Nanobody designs against a Sagittula sensor histidine kinase/response regulator

The target, a sensory box sensor histidine kinase/response regulator from Sagittula, possibly a single domain of it: MPDKRVLIVDDNADLARLMAEICRVLGHDALVAQDLNSGLEALTAGPRVALTLVDVSLPGGRNGFDFVDQARAIQPDLVYALMSGLGSSAERPAHHEDTTVLQKPIPMDQLKAILGGLKKAP

The starting binder, a nanobody of 121 residues: QVQLQESGGGLVQAGGSLRLSCAASGRGFSIKAMGWYRQAPGKERELVATIDDNGDILYADSVRGRFTIARDNAKNTVYLQMNSLNPEDTAVYYCNAFYLSIRRRSYNSYWGQGTQVTVSS

Numbering runs sequentially along each chain and follows no antibody scheme. The site spans the target's strand at V79, Y80 and A81, the loop around T99 and T100, and the helix from D109 to K120. The starting binder lays CDR3 along the strand and loop, pairing backbones with target Y80, while CDR2 and the framework meet the helix. Nothing here is measured in a lab: the structures are predicted, and each outcome reflects how the calculation rates the modelled interface.

Round 1. K32F in CDR1 and F98L in CDR3 are, as a pair, strongly disfavored by the calculation. In the starting binder, K32 only grazes target A113, while F98 rests against target L102, Q110, A113 and I114. The variant cannot be placed reliably on the target, so its contacts cannot show which swap is responsible.

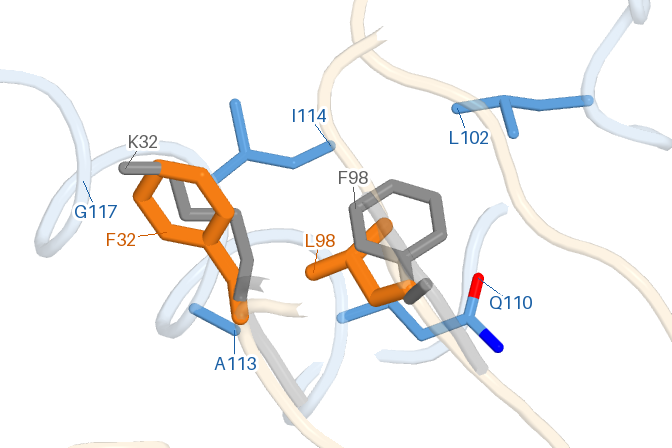
K32F and F98L near target L102, Q110, A113 and I114, with old side chains in gray, new ones in orange and target residues in blue. The close-ups each come from a single predicted structure, whose polar contacts are dashed; the description keeps to bonds found in a majority of the models.

Round 2. The calculation strongly disfavors S106G, in CDR3. The binder's serine lies against target Y80, between two residues that pair with that tyrosine's backbone. With glycine, no dependable binding arrangement emerges. Added flexibility may make this stretch harder to hold in a strand shape.

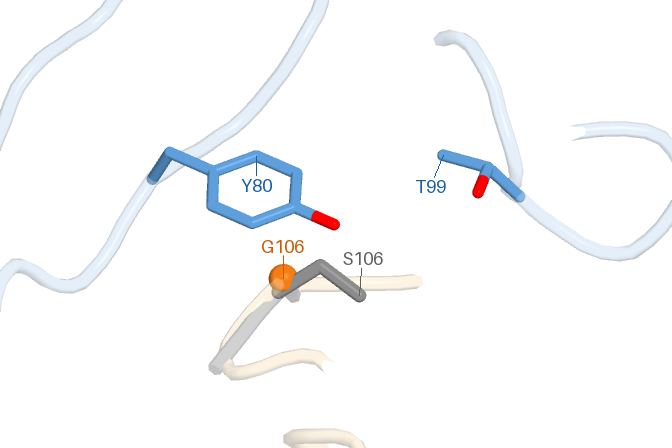
S106G beside target Y80 and T99.

Round 3. S106P with Y107F, both in CDR3, is heavily disfavored. Binder Y107 touches target L51, V79 and I114 and hydrogen bonds to the backbones of Y80 and I114. Phenylalanine lacks its hydroxyl, and the neighboring proline could distort the strand pairing. The modelled complex is too uncertain to tell these possibilities apart.

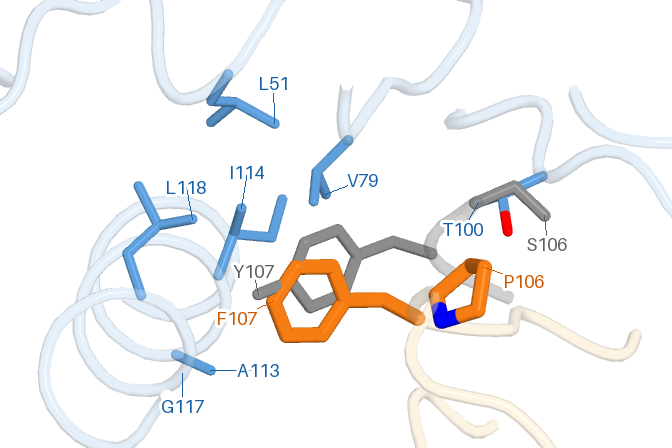
S106P and Y107F near target L51, V79, T100 and I114.

Round 4. Combining Y107K and N108S in CDR3 is also strongly disfavored, and no trustworthy complex results. Lysine would bring a charge to the nonpolar surface of target V79 and I114. Serine may be too short to keep the hydrogen bonds that binder N108 makes with target T100. Either could contribute.

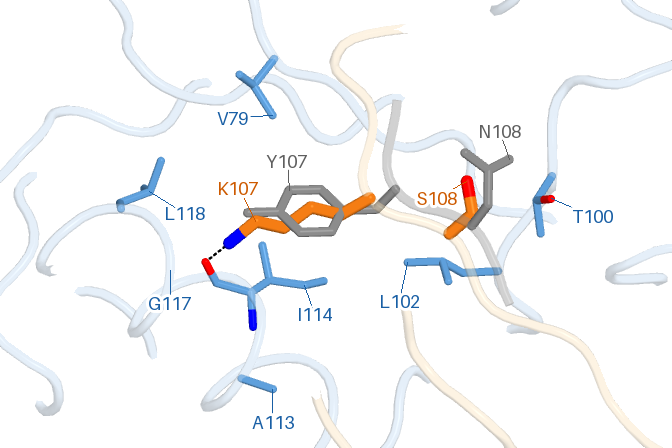
Y107K and N108S near target V79, T100 and I114.

Round 5. The CDR3 swaps Y107I and S109L are strongly favored, and this becomes the best design so far. Binder I107 gives up the tyrosine's contacts with target L51 and I114, but still meets V79 and pairs with Y80. Binder L109 keeps the backbone hydrogen bond to target T100 and adds packing against L102. Elsewhere, binder K32, A33 and Y37 gain contacts with the helix. Isoleucine suits a strand and leucine suits a nonpolar neighbor, but their contributions cannot be separated.

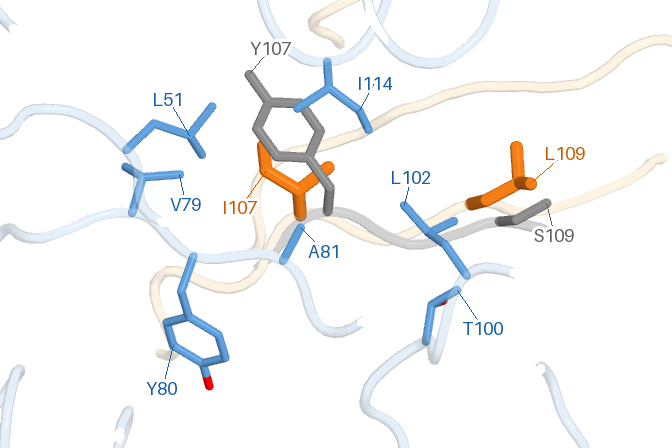
Y107I and S109L among target V79, Y80, T100, L102 and I114.

Round 6. N54M in CDR2 together with N108H in CDR3 is disfavored relative to the round 5 design. Binder N54 only brushes target G117, whereas methionine reaches K119 and K120. Histidine, however, loses the hydrogen bonds to target T100 and sits loosely by that loop. Binder K32, D53 and R104 also lose hydrogen bonds, although R104 gains another. The lost polar contacts may outweigh the new packing.

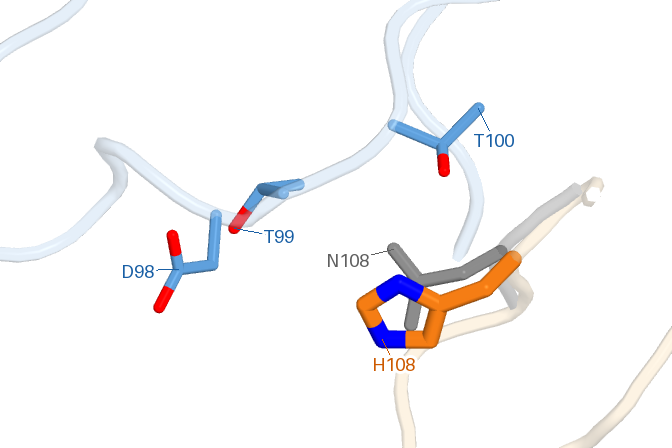
N108H beside target D98, T99 and T100.

Round 7. A33D in CDR1 and L100D in CDR3 come out strongly disfavored, with no reliable placement of the binder. In the best design so far, A33 rests on target A113, and L100 on target V79. Both swaps put a carboxylate against a nonpolar side chain, where shedding water is probably costly.

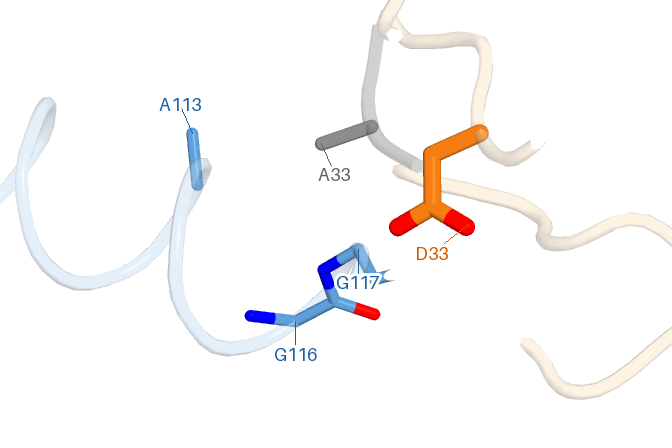
A33D near target A113, G116 and G117.

Round 8. F98L, now alone in CDR3, is favored by the calculation and joins the round 5 swaps in the best design so far. Leucine keeps contact with target Q110 and I114 but lets go of L102 and A113. Binder I107 now reaches target A81 and I114, and binder R104 gains a backbone hydrogen bond to target R72, while the helix contacts gained in round 5 disappear. The smaller side chain may let CDR3 settle more closely. Its presence in round 1 shows how little a disfavored pair says about each member.

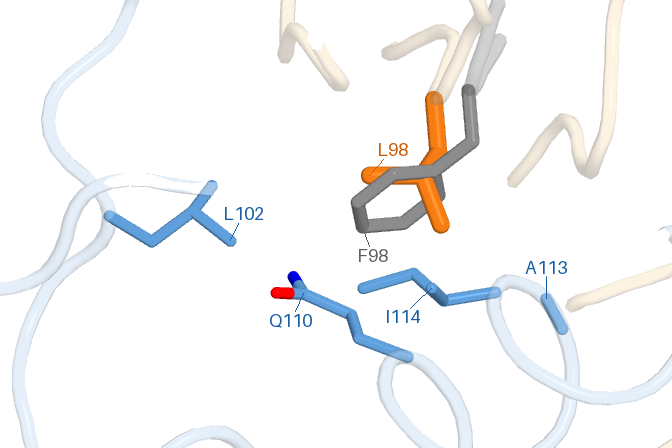
F98L among target L102, Q110, A113 and I114.

Round 9. Against the round 8 design, K32Y in CDR1 with R105T in CDR3 is strongly disfavored. Binder K32 has little contact to lose. Binder R105 lies across target R72, V79 and Y80 and hydrogen bonds to the backbones of D77 and Y80. Threonine is too short to span that surface, which makes it a plausible cause, but the prediction gives no dependable structure to check.

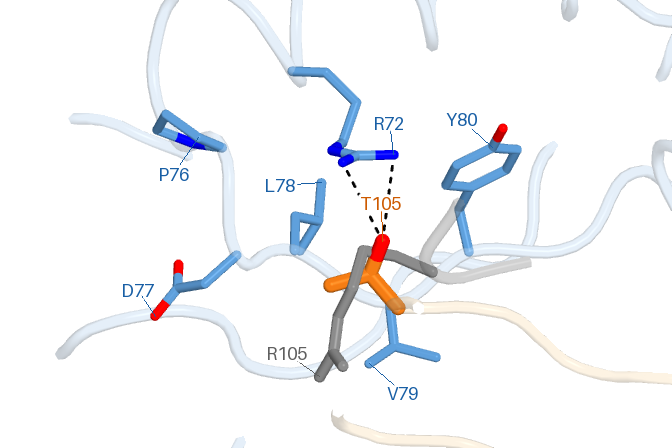
R105T near target R72, D77, V79 and Y80.

Round 10. L58Y in CDR2 plus S106G in CDR3 is disfavored. Binder L58 is only lightly in touch with target D109, and tyrosine finds no consistent partner. Glycine loses most of the serine's contact with target Y80. The salt bridges from binder D52 and D56 to target K112 also go, as does the hydrogen bond from binder R104 to target T99. The result agrees with round 2, although glycine is not isolated here.

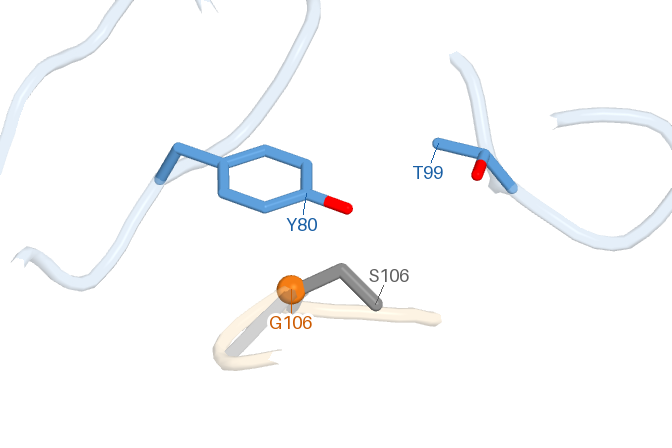
S106G next to target Y80 and T99.

Round 11. The calculation strongly disfavors S106R with I107Y, both in CDR3. Arginine adds a salt bridge to target D98 and hydrogen bonds along that loop, and tyrosine recovers its starting contacts. Yet binder D52 and D56 lose target K112, and binder L100 leaves target V79. The two larger side chains may shift the binder, gaining local contacts at the expense of others.

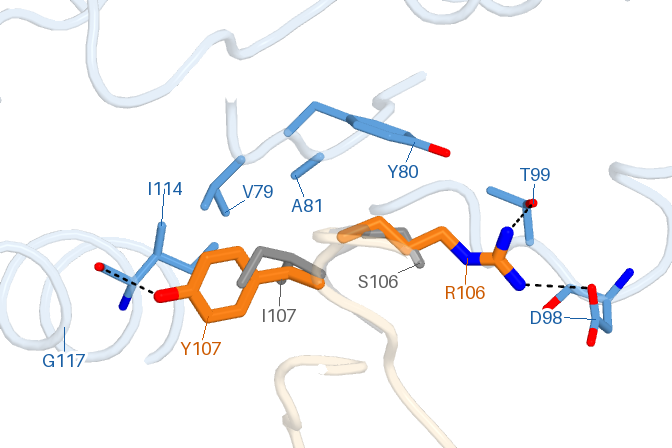
S106R and I107Y among target V79, Y80, D98, T99 and I114.

Round 12. D52Y in CDR2 and R103D in CDR3 are together heavily disfavored. Tyrosine trades binder D52's salt bridge to target K112 for packing on K112 and A113. Binder D56 loses its bridge too, and binder L98 loses contact with target Q110. Position 103 stays at the fringe of the interface, so the contacts point more toward the lost charge pairing, without proving it.

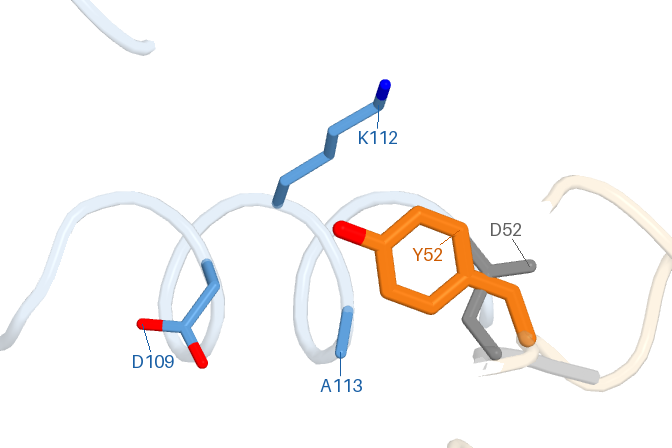
D52Y near target D109, K112 and A113.

Round 13. R103Q, in CDR3, is neither favored nor disfavored, and the round 8 design remains the best design so far. Arginine and glutamine alike only skim target R72, suggesting that the interface does not need a positive charge at this binder position.

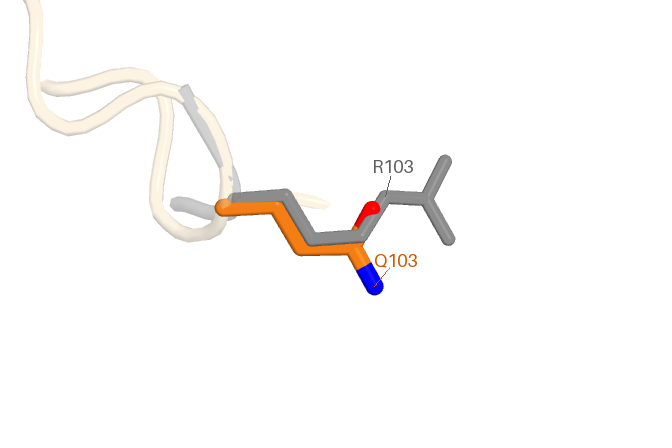
R103Q, with no target residue close enough to be drawn.

Round 14. The single CDR3 swap L100Y is disfavored. Tyrosine touches target V79 just as leucine does, but binder R105 loses both V79 and its hydrogen bond to the backbone of target D77. It now rests against D77, close to the like charge of target R72. The larger ring appears to displace this arginine.

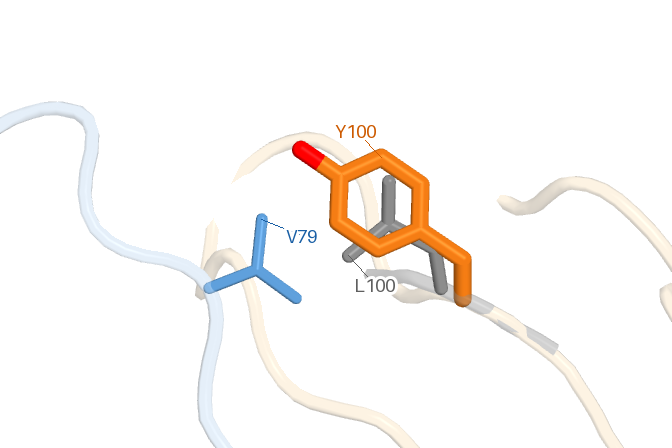
L100Y against target V79.

Round 15. N108L, alone in CDR3, is strongly disfavored by the calculation. Leucine packs against target T99 and T100 but cannot reproduce asparagine's hydrogen bonds to the side chain and backbone of T100. Because the two residues are similar in size, this is good evidence that the loop prefers a hydrogen-bonding partner.

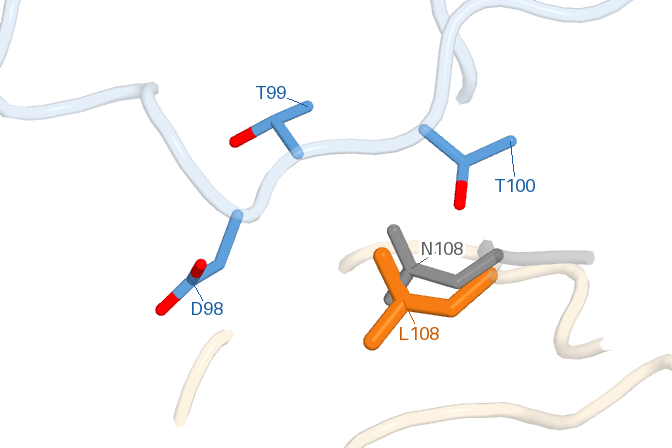
N108L beside target D98, T99 and T100.

Round 16. K32F in CDR1 with N108Q in CDR3 is favored, and both swaps are kept. Where binder K32 grazes the helix, phenylalanine packs against target A113, I114, G117 and L118, probably helped by the open surface that glycine leaves. Glutamine retains an amide and hydrogen bonds to the backbones of target D98 and T100. The binder loses the Y37 hydrogen bond to target D109 and the D52 salt bridge to target K112. Neither swap can be credited separately.

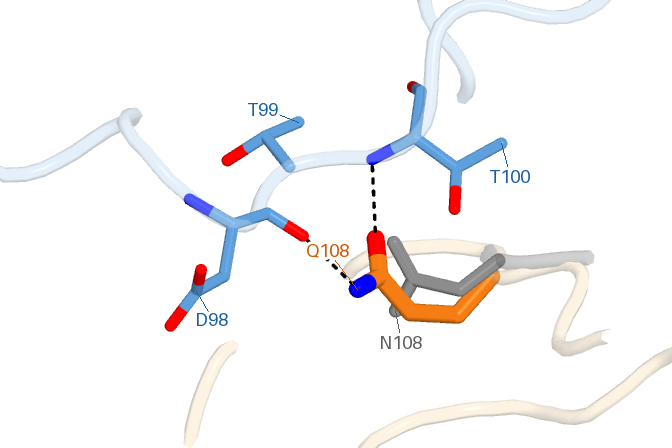
N108Q beside target D98, T99 and T100.

The best design overall carries K32F, F98L, Y107I, N108Q and S109L. It is strongly favored over the start, and its interface is predicted with confidence.

Final sequence: QVQLQESGGGLVQAGGSLRLSCAASGRGFSIFAMGWYRQAPGKERELVATIDDNGDILYADSVRGRFTIARDNAKNTVYLQMNSLNPEDTAVYYCNALYLSIRRRSIQLYWGQGTQVTVSS

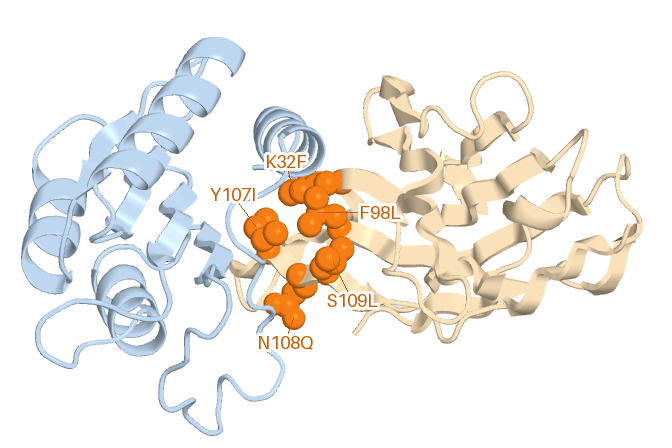
The whole final complex, with the target in pale blue, the binder in pale orange and the side chains that differ from the start as orange spheres.

For this target, the predictions favor a CDR3 that pairs backbones with target Y80 through binder positions 105 and 107, with arginine at 105 and serine rather than glycine at 106. They favor aliphatic side chains over the target's nonpolar patch: leucine at binder 98 by I114, leucine at 100 by V79 and, as a pair, isoleucine at 107 and leucine at 109. Binder 108 does best with an amide that can hydrogen bond to the loop at target T100.

On the helix, the best design places phenylalanine at binder 32 over target A113 to L118, and binder D53 and D56 opposite target K120 and K112. Binder 103 tolerates glutamine. The predictions argue against leucine at 108, aromatic bulk at 100 and, less certainly because those swaps come in pairs, charges against the nonpolar patch and changes that break both salt bridges to target K112.